The starting design is an antibody Fv modelled against the DNA binding domain of an excisionase family protein from Mycobacteroides abscessus. All structures and effects on binding described here are computed, and only experiments could confirm them.

Target: MSAPIPPITPAYTDVNGAATFYDVTPWTIRRWIKIGDLPATRLPGGHLRIRLSDLDALGTPVQVGA

Starting design: VH: EVKLEESGGGLVQPGGSMKLSCVASGFTVKDDIVNWVRQSPEKGLDWVAEINDDEGEPVTHYAESVKGRFTISRDDSKNSVYLQMNNLRPEDTGIYYCTPEIRGLIYWGQGTLVTVSA VL: DVVMTQTPLSLPVSLGDQASISCRSSQSLLYPNGKTYLHWFLQKPGQSPKLLIYKVSERASGVPERFSGSGSGTDFTLKISRVEAEDLGVYFCSQFHDGRQTFGGGTKLEIK

Co-folded model of the target and the binder:
Amino acid sequence: MSAPIPPITPAYTDVNGAATFYDVTPWTIRRWIKIGDLPATRLPGGHLRIRLSDLDALGTPVQVGA
Amino acid sequence: EVKLEESGGGLVQPGGSMKLSCVASGFTVKDDIVNWVRQSPEKGLDWVAEINDDEGEPVTHYAESVKGRFTISRDDSKNSVYLQMNNLRPEDTGIYYCTPEIRGLIYWGQGTLVTVSA
Amino acid sequence: DVVMTQTPLSLPVSLGDQASISCRSSQSLLYPNGKTYLHWFLQKPGQSPKLLIYKVSERASGVPERFSGSGSGTDFTLKISRVEAEDLGVYFCSQFHDGRQTFGGGTKLEIK
């Protein structure tokens, strides 16, 4: 019997992890989620999850030349 | 259309209590952020309290000047937000506005006047 | 707390003039998410405030194109290209930092 290959878990975090990522308060993260400035999804059981790729995407684009 | 009706203001002596209400329609208070903001001639606009939601539970925050004396709450069945104000002080005098934030847009009711005077 | 300073306190104008109102914050309002939650409100005489501009430069629904907002970091400006009588009142800026909301002291736009 072989163990299945573990599924590739999408890289997610929660409100506290996002707060740590940006060095802001969980209060700020909840606000961003509620106003639509940070995407989040609700897991079965009610917990919010935030895709790590969405955290990276919120940063200000760096423009190099025009 | 977003509609807000604040009520419950009036004259009260220092040390007294008062409960303000904000009845909302056109959005669901549970789904959005709701604040109380007050206005006085001497201090201008002054944020008081916020109610938000975290995984189905209310999450609240308060200005330092009112912490421990004021309690923001909501009644989802009445689509209403409340501000219980205890141990009122003269500096709490002002017009109190219910200010929901709906997808980043901020709305204001007509306000209800609270006067704290001996 | 972030202190919001508005200038001027009073701005007398003639109808049709351009008006410019400044709002300065005690620290940068650029969040790590690349956004700035600097808003402008107008309170007409006898009324409650109403949202005019949000996130520095976005006009709220129904706000005429003669209103424009700009700025970044600590310096923000609201401009009215041609003042009309309905524009008179007190203008406030506001910001959110760590969830805490603070407001400027207001600028009264009035006829000379």

Numbering is sequential along each chain and follows no antibody scheme. Binder residues are labelled heavy or light.

Heavy W47, E50 and H61 gather with light R100 around target W27. Further along that helix, heavy I33 rests against target R31 and K34, while heavy D54 and E101 form salt bridges with target R30 and R31, respectively. Heavy E55 reaches the target strand from G46 to L48. CDR-L1 covers target W32 and its surroundings, and light K35, Y37 and K55 converge on target D37.

## Round 1: light G99S

Light G99S, in CDR-L3, is predicted to be harmless but brings no gain. The glycine only grazes target W27 and T28, whereas serine packs against W27. Light Y31 meanwhile loses contact with target T28, so the changes may offset each other. The starting design remains the running best.

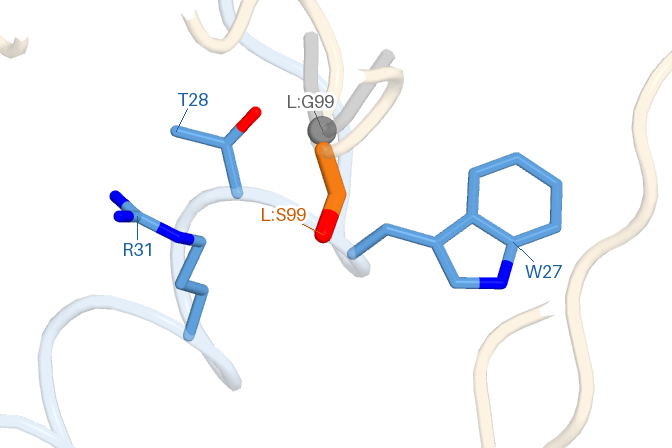
Light G99S beside target W27, T28 and R31, with the old side chain in gray, the new one in orange and target residues in blue. The close-ups each come from a single predicted structure, whose polar contacts are dashed; the text follows the consensus of the predictions, so the two can differ.

## Round 2: light D98T

The neighboring replacement, light D98T, is also predicted to be harmless, leaving the design about level. Aspartate lies against target T25, while threonine only brushes target W27 and T28. That packing seems to matter little in this setting, and the replacement is not carried forward.

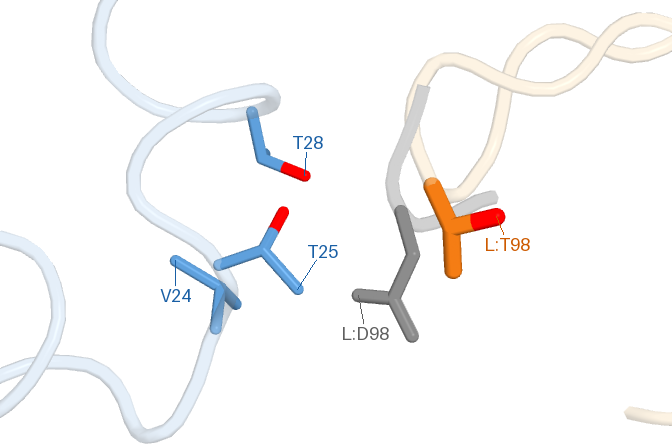
Light D98T with target V24, T25 and T28.

## Round 3: light Y37F

In CDR-L1, light Y37F is predicted to be very harmful and is dropped. Tyrosine packs against target W32, I35 and D37 and hydrogen bonds to W32 and D37. With phenylalanine, no reliable placement of the binder emerges, so new contacts cannot be described. Because only the hydroxyl is removed, its hydrogen bonding is probably an important anchor.

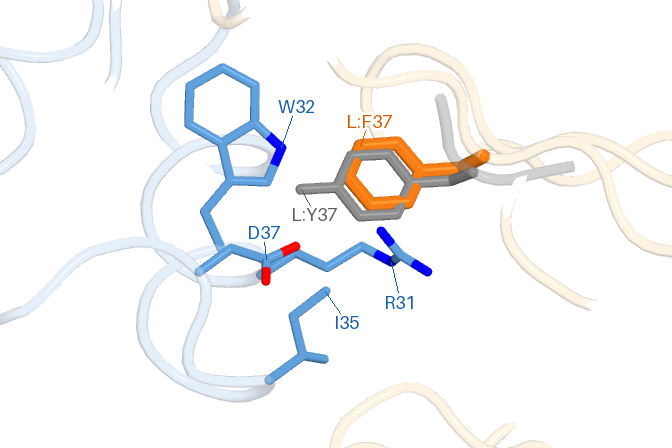
Light Y37F among target R31, W32, I35 and D37.

## Round 4: heavy E50L

A harmful effect is predicted for heavy E50L in CDR-H2. Glutamate both packs against target W27 and hydrogen bonds to it, whereas nonpolar leucine keeps only the packing. Heavy N52 gains a hydrogen bond to target K34, and light F96 meets target W27, but these apparently do not compensate. Glutamate stays.

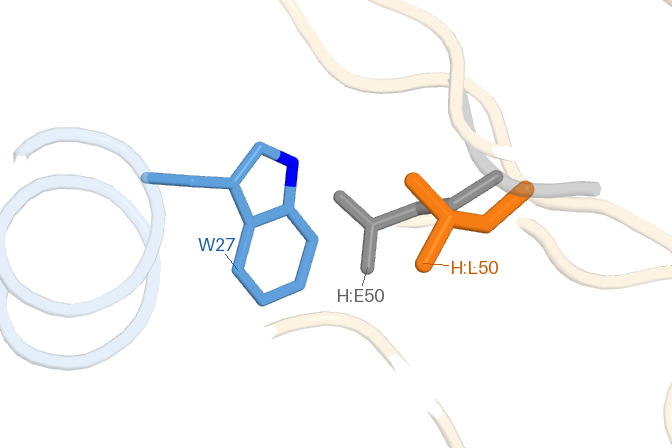
Heavy E50L next to target W27.

## Round 5: heavy I33L

Heavy I33L, in CDR-H1, is predicted to be harmful and is set aside. Both side chains lie against target R31 and K34, so the contacts do not explain the decline. The two residues are isomers that branch at different carbons, which suggests that exact shape matters here.

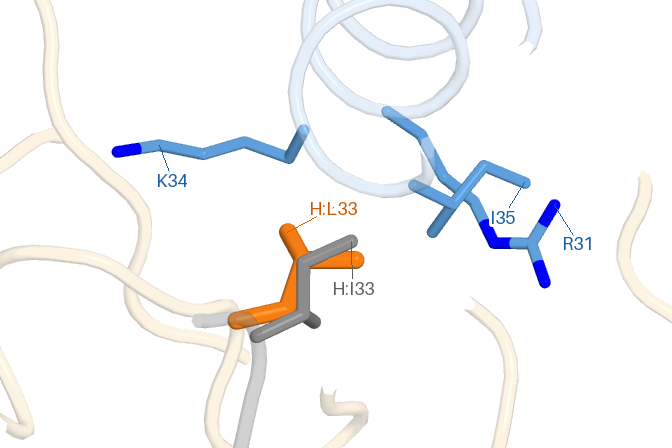
Heavy I33L facing target R31, K34 and I35.

## Round 6: heavy N52Y

The CDR-H2 replacement heavy N52Y is predicted to be harmful. Asparagine sits at the edge of contact with target R30, R31 and K34. Tyrosine packs against target W27 and R30, but light Y31 parts from target T28. The larger ring may shift how the Fv sits, and the running best is unchanged.

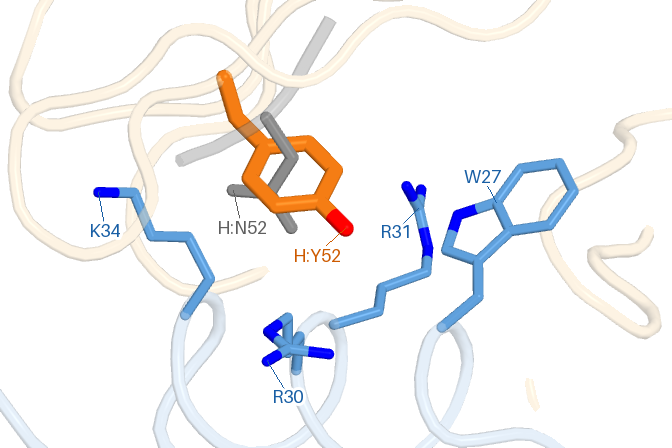
Heavy N52Y near target W27, R30, R31 and K34.

## Round 7: heavy D31P

For heavy D31P, in CDR-H1, the predicted effect is harmful. Aspartate scarcely reaches target K34, whereas the proline backbone hydrogen bonds to it and heavy D53 adds a salt bridge to the same lysine. These gains leave the outcome unexplained, although proline's rigid ring could strain the loop. Aspartate is retained.

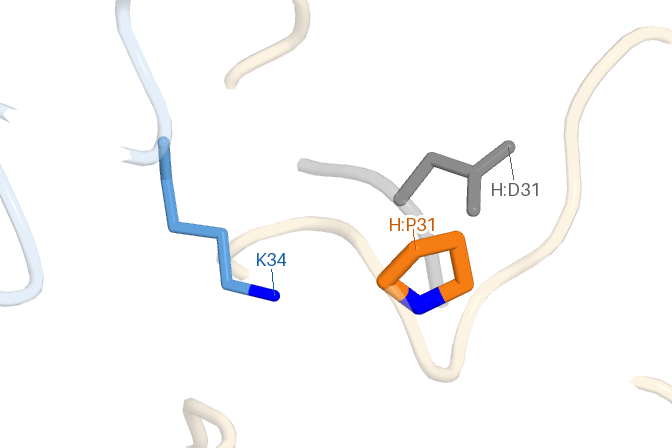
Heavy D31P alongside target K34.

## Round 8: heavy E50Y

Heavy E50Y is predicted to be harmful and is not adopted. The glutamate's hydrogen bond and packing with target W27 give way to glancing contact with target W27 and R31, while light Y37 picks up packing against R31. The aromatic ring appears to fit poorly beside the target tryptophan.

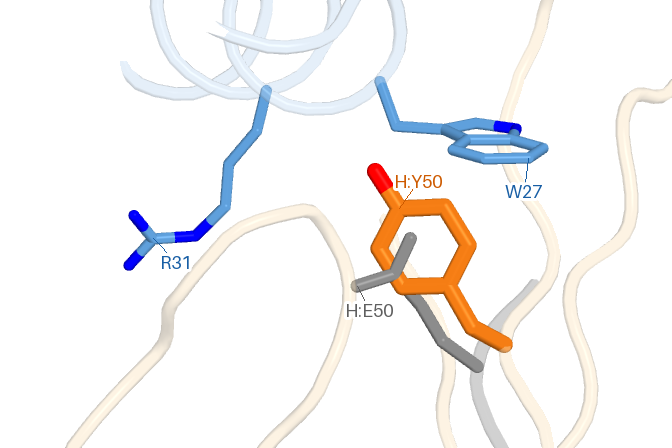
Heavy E50Y with target W27 and R31.

## Round 9: heavy E50P

At the same position, heavy E50P is predicted to be harmless, roughly matching the running best without displacing it. Proline packs against target W27 but lacks the hydrogen bond. Heavy N52 now touches target W27 and hydrogen bonds to target K34, while heavy I33 loses target K34 and light Y31 loses target T28 and W32. The glutamate's hydrogen bond therefore seems dispensable in some arrangements.

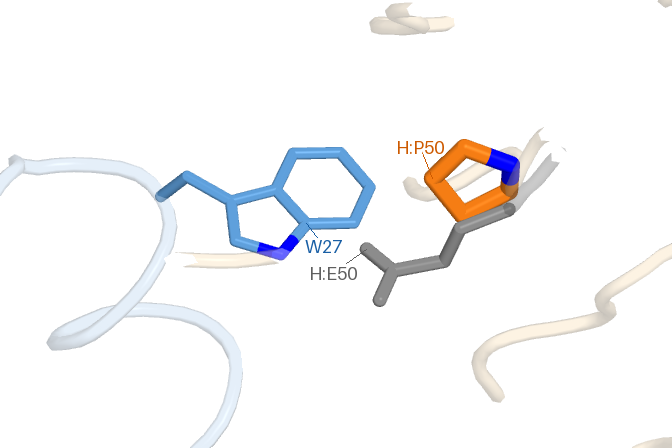
Heavy E50P beside target W27.

## Round 10: heavy I33Q

Heavy I33Q is predicted to be severely harmful and is discarded. Where isoleucine rests on target R31 and K34, glutamine yields a complex too uncertain to interpret. Arginine and lysine have long hydrocarbon stems, and a polar amide may cover them poorly. The earlier leucine result suggests that nonpolar character alone is insufficient.

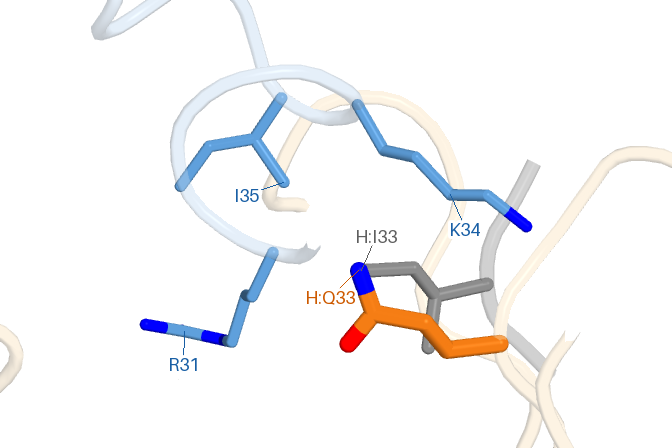
Heavy I33Q near target R31, K34 and I35.

## Round 11: heavy N52W

With heavy N52W, the prediction is a harmful change. Tryptophan turns the asparagine's marginal contacts with target R30 and K34 into packing. However, light K35 loses its salt bridge to target D37, and light D98 comes away from target T25. As with tyrosine, bulk here seems to cost contacts on the light chain, and asparagine stays.

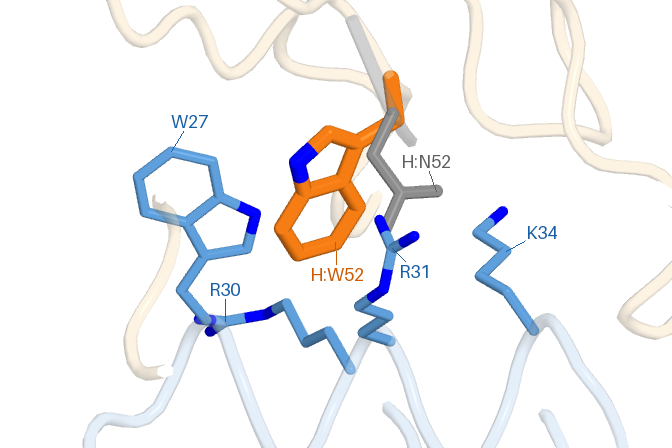
Heavy N52W among target W27, R30, R31 and K34.

## Round 12: heavy D54W

Heavy D54W, in CDR-H2, is predicted to be helpful and gives a new running best. Aspartate packs against target R30 and forms a salt bridge with it. Tryptophan gives up the charge pair, stays against R30 and extends to target V15, I33 and L48. Heavy D53 also gains a backbone hydrogen bond to target K34. Covering this hydrophobic patch, where helices meet a strand, probably outweighs the lost salt bridge.

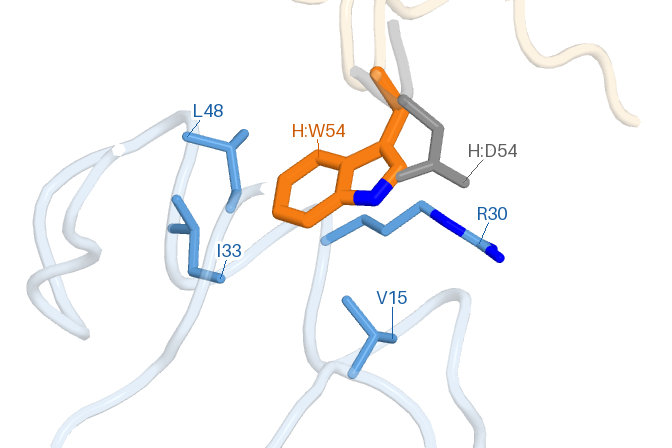
Heavy D54W with target V15, R30, I33 and L48.

## Round 13: heavy E50I

Added to the design carrying heavy W54, heavy E50I is predicted to be very harmful. Isoleucine keeps the packing against target W27 but cannot form the glutamate's hydrogen bond. Heavy V59 gains contact with that tryptophan, while heavy W47 and light R100 lose theirs. Branching close to the backbone may disrupt the pocket, and the replacement is dropped.

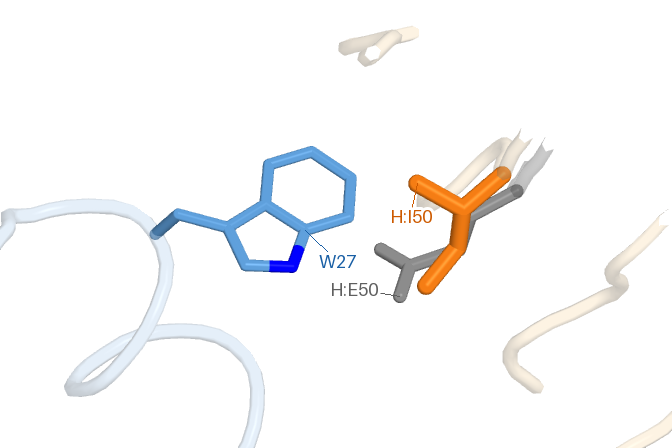
Heavy E50I next to target W27.

## Round 14: light Y31T

A helpful effect is predicted for light Y31T in CDR-L1, and it joins heavy D54W in the running best. Before the replacement, tyrosine lies against target V24, T28 and W32, of which threonine retains only W32. Light D98 now packs against target V24 and trades its packing on target T25 for hydrogen bonds to that residue's backbone and side chain. Light Y37 loses contact with target I35. The smaller residue plausibly makes room for CDR-L3 to engage the target loop.

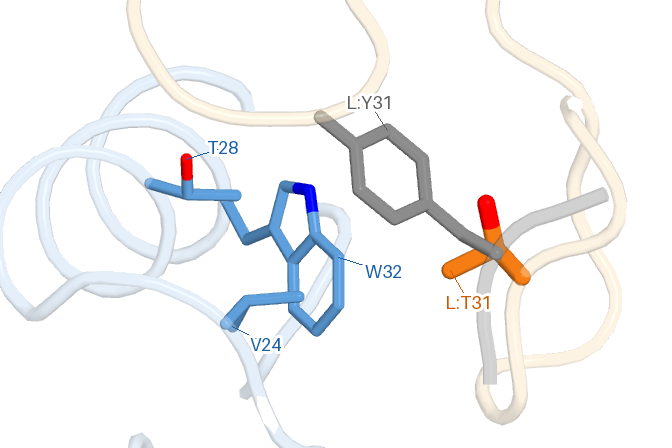
Light Y31T facing target V24, T28 and W32.

## Round 15: heavy I33W

Heavy I33W is predicted to be harmful, so the running best stands. Tryptophan keeps the isoleucine's contact with target R31 but loses target K34. A new backbone hydrogen bond from heavy D31 to that lysine and restored packing of light Y37 on target I35 apparently fall short. This again suggests a site suited to isoleucine's shape.

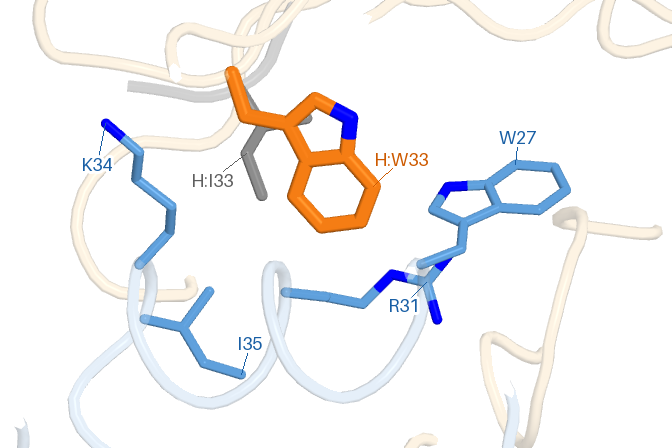
Heavy I33W near target W27, R31, K34 and I35.

## The resulting design

The best design overall carries heavy D54W/light Y31T. It is predicted to be far better than the start, with moderate confidence in the modelled interface.

Final design: VH: EVKLEESGGGLVQPGGSMKLSCVASGFTVKDDIVNWVRQSPEKGLDWVAEINDWEGEPVTHYAESVKGRFTISRDDSKNSVYLQMNNLRPEDTGIYYCTPEIRGLIYWGQGTLVTVSA VL: DVVMTQTPLSLPVSLGDQASISCRSSQSLLTPNGKTYLHWFLQKPGQSPKLLIYKVSERASGVPERFSGSGSGTDFTLKISRVEAEDLGVYFCSQFHDGRQTFGGGTKLEIK

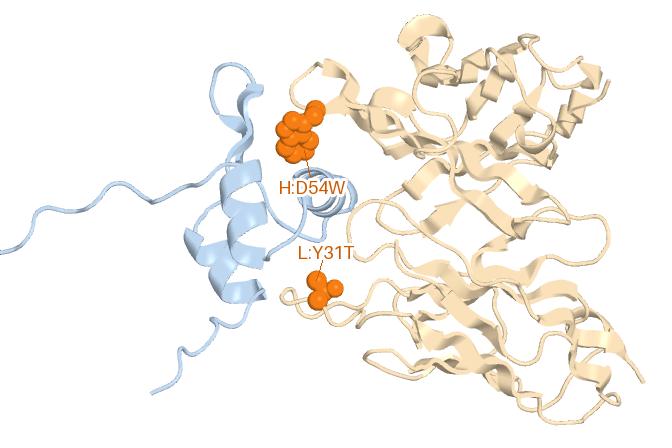
The whole final complex, with the target in pale blue, the binder in pale orange and the side chains of heavy W54 and light T31 as orange spheres.

## What this target wants from a binder

The predictions favor a large aromatic side chain at heavy 54, covering target V15, I33 and L48 while lying against target R30. They also favor a small residue, threonine, at light 31. In that setting, light D98 hydrogen bonds to target T25 and T28, and the backbone of light G99 to target T28 and R31. The tolerance seen at light 98 and 99 predates these bonds and may no longer hold.

Much of the remaining interface rests on original residues. Light 37 favors tyrosine, whose hydroxyl can bond to target D37 alongside the salt bridge from light K55. Heavy 33 favors isoleucine against target R31 and K34. Target W27 is held by heavy W47, E50 and H61 with light R100. Glutamate suits heavy 50, where it joins heavy E101 in pairing with target R31 in the final model, and only proline matches it among the replacements tried. Heavy E55 holds the target strand, though alternatives there are untested.

The predictions argue against removing the hydroxyl at light 37, placing leucine, glutamine or tryptophan at heavy 33, or using leucine, isoleucine or tyrosine at heavy 50. They likewise disfavor large aromatics at heavy 52 and proline at heavy 31. Added bulk is favored where it reaches the target's hydrophobic patch, and disfavored where it appears to unsettle existing contacts.